Our starting design is a 73-residue minibinder that lays its second and third helices against a bacterial putative zinc ribbon domain-containing protein.

Target sequence: MDTKICQSCAMPMEDVSLMGTNLDGSKNEDYCTYCFQKGEFTSEVTMEEMIEICVPHMVQGGMEESEARKYISNILPTLKAWKDK

Starting binder sequence: QSIVEEFLEEFREEIREQGIKDPFAATILFGKEFVDEFRRRRRRRGELTEEEREEIRRALYELAEEFEKIIKQ

Every structure and binding verdict here comes from computation, with no experiment behind it.

On binder helix 2, F24 and I28 meet the patch around target M11, while A25 and L29 rest against target Y34. Binder K32 hydrogen-bonds to target Y34 and T42, V35 touches target V45 and I53, and R39 forms a salt bridge with target E49. On helix 3, R57 pairs with target E52, while L60, Y61 and A64 line the target helix bearing I53 and P56. Each new design is made from the best so far, which we call the parent.

## Design 1

Is the G31M and A64F variant predicted to strengthen or weaken binding?

Prediction: Neither; binding stays about the same, and we keep the parent.

Both replacements enlarge small residues. Binder M31 reaches target I53 and H57, and F64 adds target H57 and Q60. But binder F24 trades its old contacts for target Q60, so gains and losses may cancel.

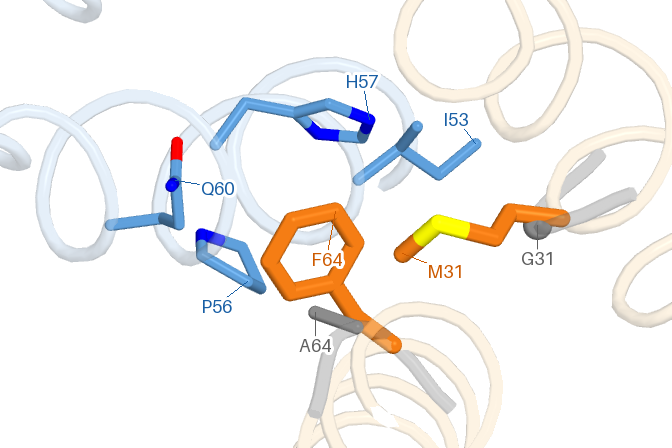
G31M and A64F beside target I53, P56, H57 and Q60, with old side chains gray, new ones orange and target residues blue. Each close-up shows one of several predicted models, with close polar atoms joined by dashes; some don't hold up in repeat predictions, and the text doesn't count them.

## Design 2

Is the binder expected to bind better with I28T and G31A?

Prediction: No, far worse.

Binder I28 lies against target C9 and M11, and the smaller, polar threonine loses both. Binder A31 does settle against target I53, but that seems poor compensation for uncovering a hydrophobic patch.

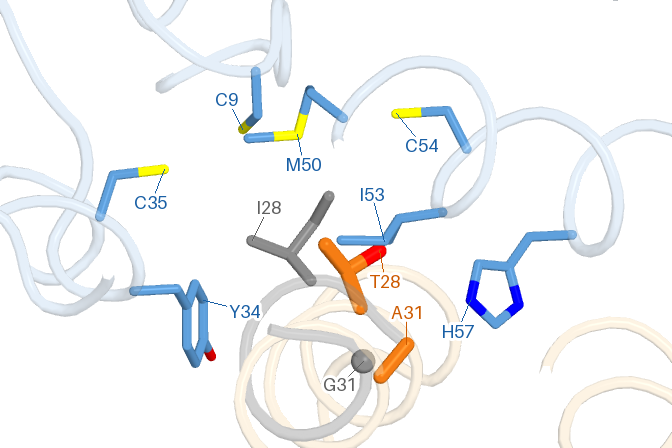
I28T and G31A near target C9, I53 and H57.

## Design 3

V35K with Y61H would impair recognition of the target. True?

Prediction: True, and severely.

Lysine at binder position 35 loses target I53 and brings charge to a partly nonpolar surface. Binder H61 keeps target P56 and V59 but lacks tyrosine's hydrogen bond to target E65. Either loss could matter.

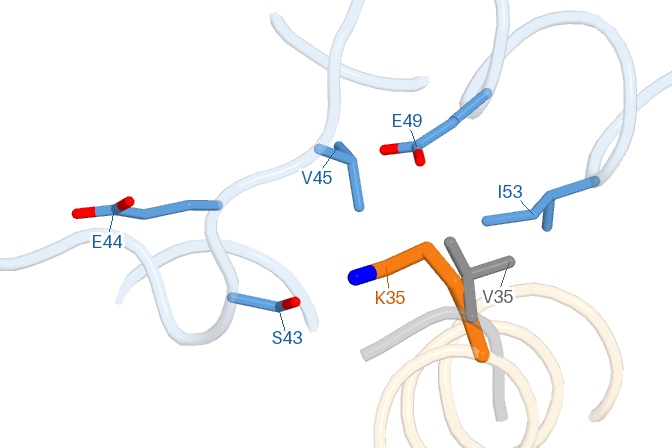
V35K with target V45, E49 and I53.

## Design 4

Would I28H and V35H make the binder better?

Prediction: Probably not; it looks far worse.

The binder can no longer be placed reliably, so we have no new contacts to read. Polar rings may be poor substitutes for the branched hydrocarbons that face target M11 and V45.

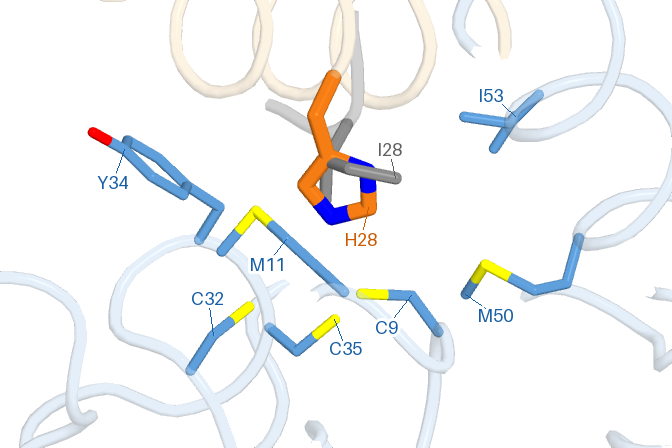
I28H among target C9, M11, Y34 and M50.

## Design 5

Could P23L and K32L give the binder a tighter modelled hold?

Prediction: No, a much looser one.

No dependable binding arrangement emerges. In the parent, P23 only grazes target H57, whereas K32 hydrogen-bonds to target T42 and the Y34 backbone. Leucine's side chain can make neither bond, a plausible source of trouble.

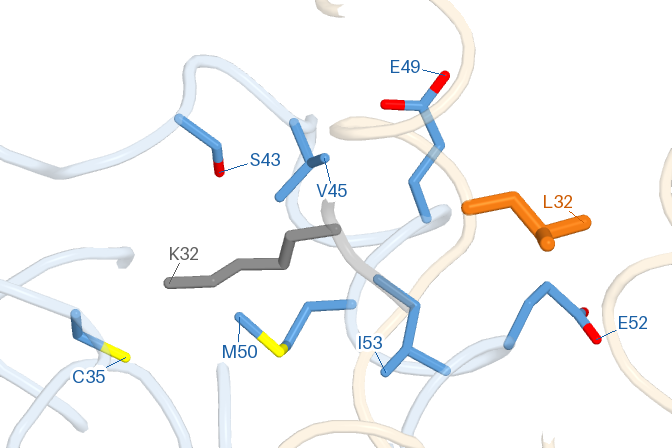
K32L, laid onto the parent's pose, near target S43, V45, M50 and I53.

## Design 6

What is the verdict on F24E with Y61E?

Prediction: Detrimental.

Binder E24 gains a hydrogen bond to target H57 but leaves target C54. Binder E61 loses target V59 and puts a negative charge near target E65, tyrosine's former hydrogen-bond partner. Repulsion probably adds to the cost of removing two aromatic rings.

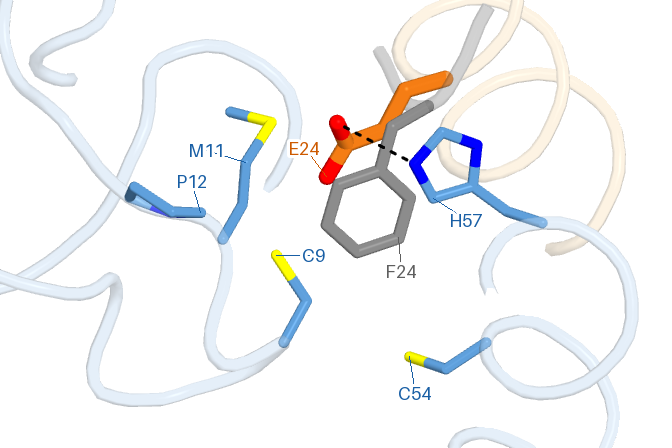
F24E beside target M11, C54 and H57.

## Design 7

Are F24W and K32D predicted to strengthen or weaken binding?

Prediction: To weaken it greatly.

The binder's position becomes uncertain, leaving us to reason from the parent. Aspartate is short and cannot donate lysine's hydrogen bond to the target Y34 backbone, while tryptophan may crowd the patch around target M11.

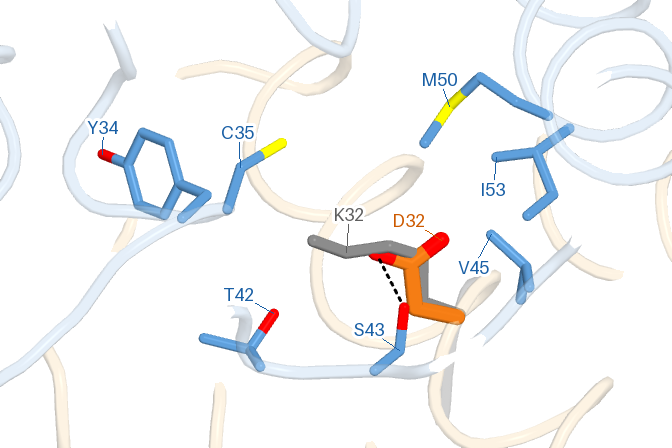
K32D with target Y34, T42, S43 and M50.

## Design 8

Does modelled binding improve with V35I and E68D?

Prediction: No, it is about the same, and the parent stays.

Binder I35 keeps target E49 and I53, though not V45, and position 68 still only skims target Q60. Both replacements preserve side-chain character, which may be why they are tolerated.

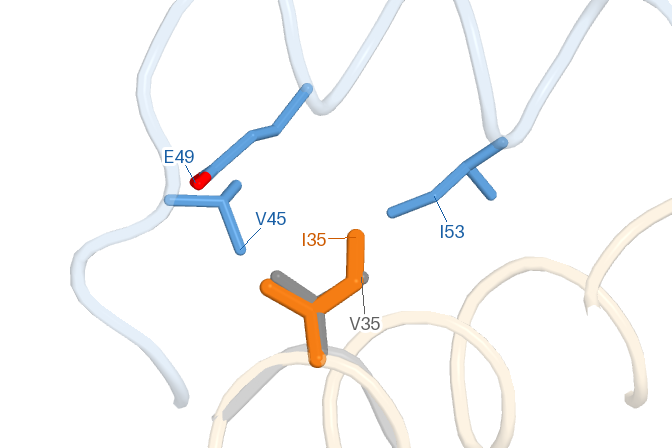
V35I against target V45, E49 and I53.

## Design 9

I28V with R57Y would impair recognition. True?

Prediction: True, recognition would suffer.

One carbon shorter, binder V28 keeps target C9 but loses M11. Binder Y57 exchanges the salt bridge to target E52 for contact with target V55, P56 and E65. The new packing apparently does not repay these losses.

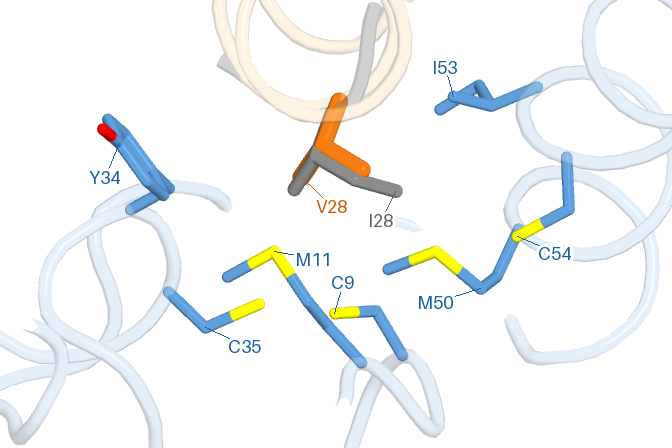
I28V near target C9, M11 and Y34.

## Design 10

Would L29I and A64L improve the binder?

Prediction: Probably not; it looks worse.

Binder I29 still meets target Y34, and L64 adds target H57 and Q60. Although binder K32 slips off target I53, the contacts mostly grow and do not readily explain the decline.

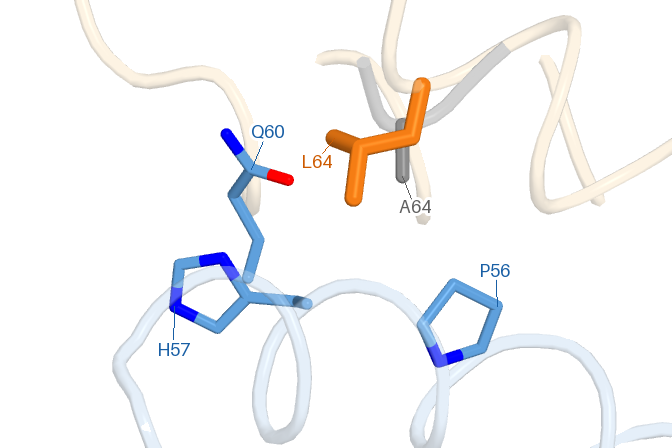
A64L beside target P56, H57 and Q60.

## Design 11

Could F24L and A64M tighten the predicted hold?

Prediction: No, the hold is far looser.

Leucine at binder position 24 no longer reaches target C54. Binder M64 finds target H57 and Q60 but leaves P56, where alanine sits. Being hydrophobic is apparently not enough, and shape may count too.

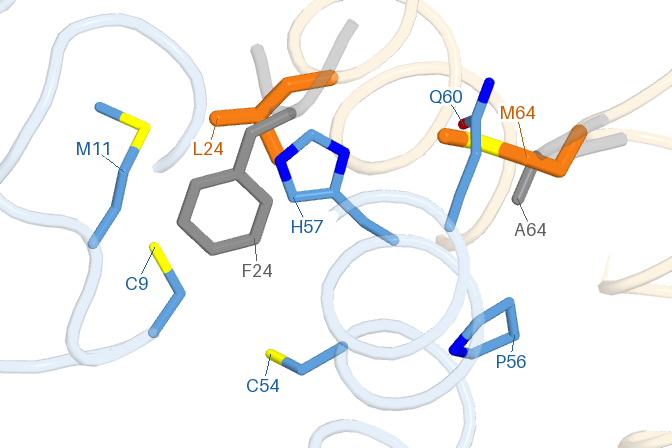
F24L and A64M with target M11, C54, P56, H57 and Q60.

## Design 12

What is the verdict on G31M with E33Q?

Prediction: Beneficial. This becomes the parent, and both replacements carry forward.

Where glycine offers almost nothing, binder M31 lies across target I53 and P56. Binder F24 shifts from target M11 and C54 toward Q60 and G61. Binder Q33 has no steady partner, but shedding a negative charge may suit this acidic target face. Recall that G31M with A64F is neutral, so we cannot credit methionine alone.

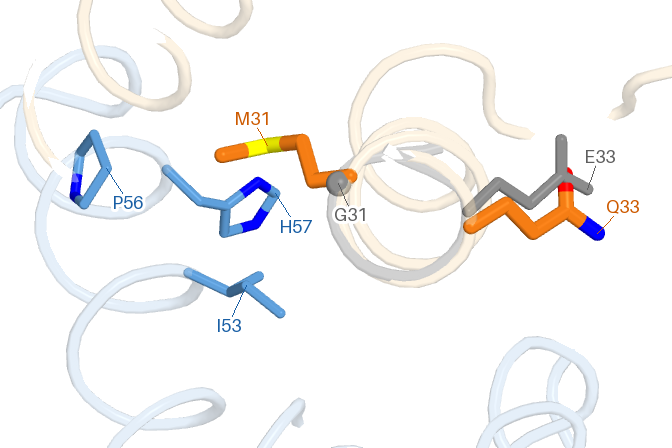
G31M and E33Q, shown with target I53, P56 and H57.

## Design 13

Should we expect I28A and V35I to strengthen or weaken binding?

Prediction: To weaken it sharply.

The binder finds no convincing placement. In the new parent, I28 touches target M11 and H57, which alanine would struggle to reach. Since V35I is tolerated in design 8, suspicion falls mainly on I28A.

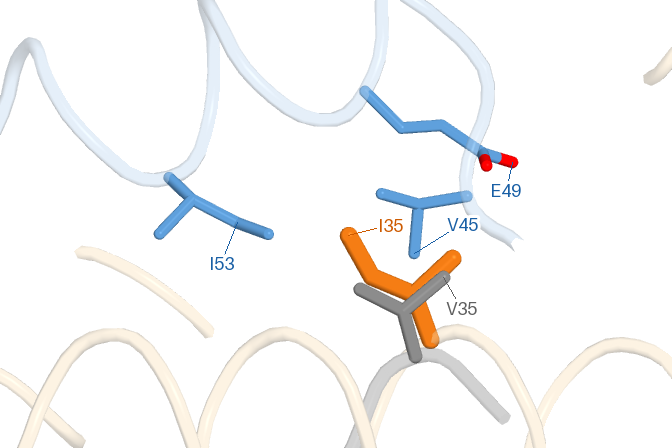
V35I near target V45, E49 and I53.

## Design 14

Is binding expected to be better with D22E and L29Y?

Prediction: No, worse.

Binder E22, in a loop, gains target M11 and L18, and Y29 keeps leucine's partners, target Y34 and T42. However, binder F24 leaves target Q60 and G61, and M31 leaves target P56. That rearrangement may outweigh the gains.

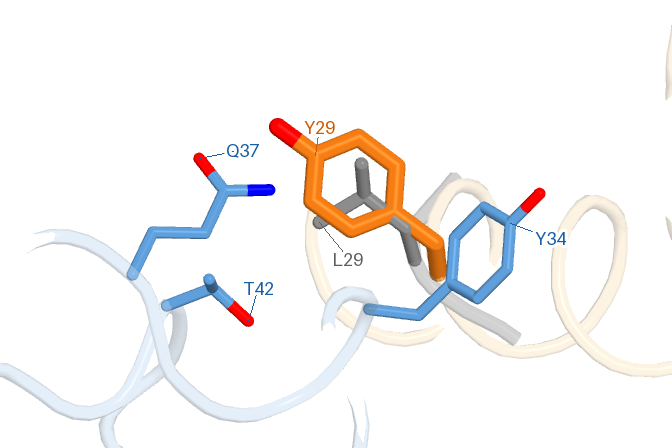
L29Y beside target Y34, Q37 and T42.

## Design 15

D36Q with E68L would impair recognition. True?

Prediction: True, by a wide margin.

Binder D36 rests against target S43, but glutamine hardly engages that loop. Binder L68 retains target Q60, while F24 loses target Q60 and G61. These modest changes only partly explain so large a drop.

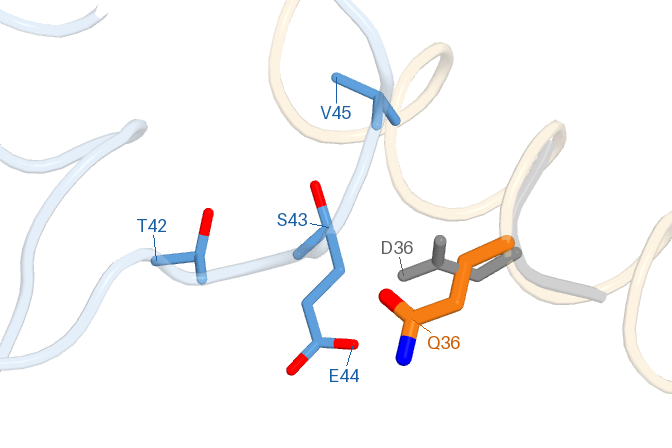
D36Q along target T42, S43, E44 and V45.

## Design 16

Would D36E and L60M make a better binder?

Prediction: Probably not; it looks much worse.

Binder E36 adds a hydrogen bond to the target E44 backbone, and M60 keeps target E52 and I53. The cost may lie farther away, where binder F24 loses its packing against target H57, Q60 and G61.

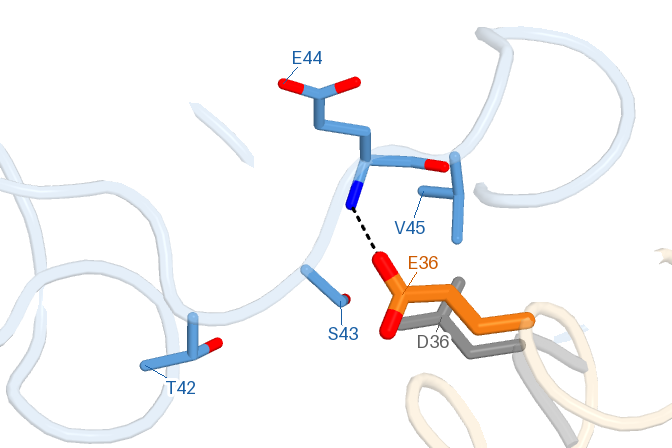
D36E beside target S43 and E44.

## Design 17

Could L29Y and K32Q give a tighter computed hold?

Prediction: Yes, a tighter hold. Both replacements join the parent.

Binder Y29 sets a ring against target Y34 and T42, in leucine's place. Binder Q32 keeps the hydrogen bond to the target Y34 backbone and bonds to target S43 instead of T42, while binder Q33 now bonds to the target T42 backbone. Neutral amides seem to suit this loop. L29Y also appears in the unsuccessful design 14, so the gain may depend on K32Q or on the pairing.

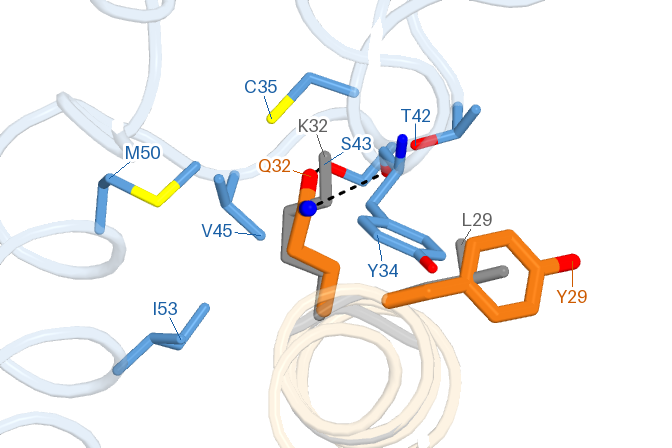
K32Q and L29Y with target Y34, T42, S43, M50 and I53.

## Design 18

Is the A25G and D36E variant predicted to strengthen or weaken binding?

Prediction: To weaken it.

Glycine removes the methyl group that binder A25 presents to target Y34, and may loosen the helix. Binder E36 merely repeats the contacts D36 now makes with target S43 and the E44 backbone. Binder F24 and M31 also lose some packing.

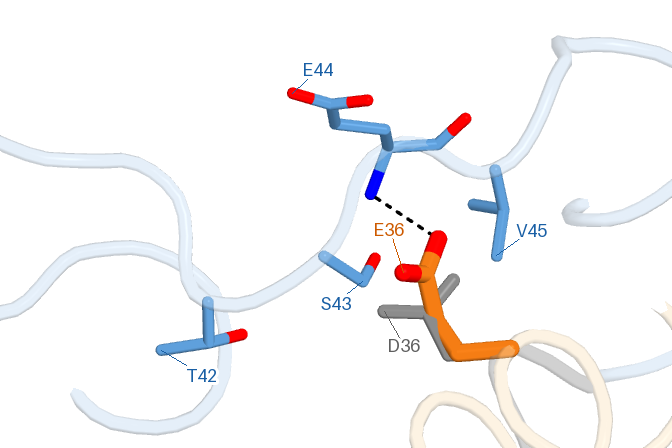
D36E near target T42, S43, E44 and V45.

## Design 19

Do we predict better binding with R39Q and L48K?

Prediction: No, far worse.

The modelled complex is too uncertain to inspect. Glutamine cannot preserve the salt bridge from binder R39 to target E49, whereas the binder's loop residue L48 only brushes that glutamate. The lost bridge is the likelier cause, though neither replacement is tested alone.

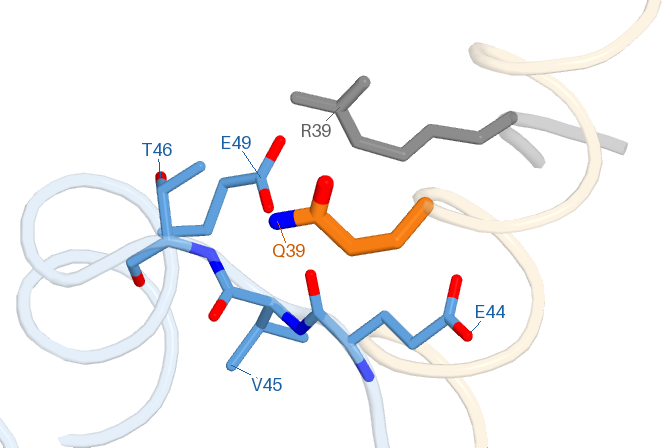
R39Q, laid onto the parent's pose, beside target E44, T46 and E49.

## What this target wants

The best binder is design 17, which carries L29Y, G31M, K32Q and E33Q. It is predicted to bind far better than the start, with a confidently modelled interface.

Final sequence: QSIVEEFLEEFREEIREQGIKDPFAATIYFMQQFVDEFRRRRRRRGELTEEEREEIRRALYELAEEFEKIIKQ

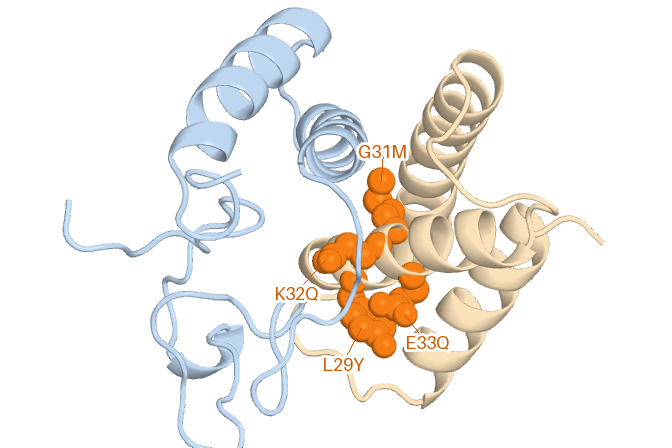
The final complex, with the target pale blue, the binder pale orange and side chains that differ from the start as orange spheres.

So what do the predictions favor? Because replacements come in pairs, each preference is an inference. The nonpolar part of the interface seems to want binder F24 beside target H57, a full-sized I28 near target C9, and M31 across target I53 and P56. A branched hydrophobic residue at binder position 35, valine or isoleucine, joins L60 against target I53, while binder A25 and Y29 meet target Y34.

Along the target's loops, the predictions favor hydrogen bonds from binder Q32, Q33 and D36. The target's glutamates call for complementary partners: binder R39 for target E49, R57 for target E52, and the Y61 hydroxyl for target E65.

They disfavor designs that make binder position 28 smaller or polar, put lysine or histidine at 35, remove the hydrogen-bond donor at 32, or give up those glutamate partners. Designs replacing binder F24 or lengthening D36 also fare worse, and none that enlarges A64 improves on its parent, so added contacts alone are a poor guide.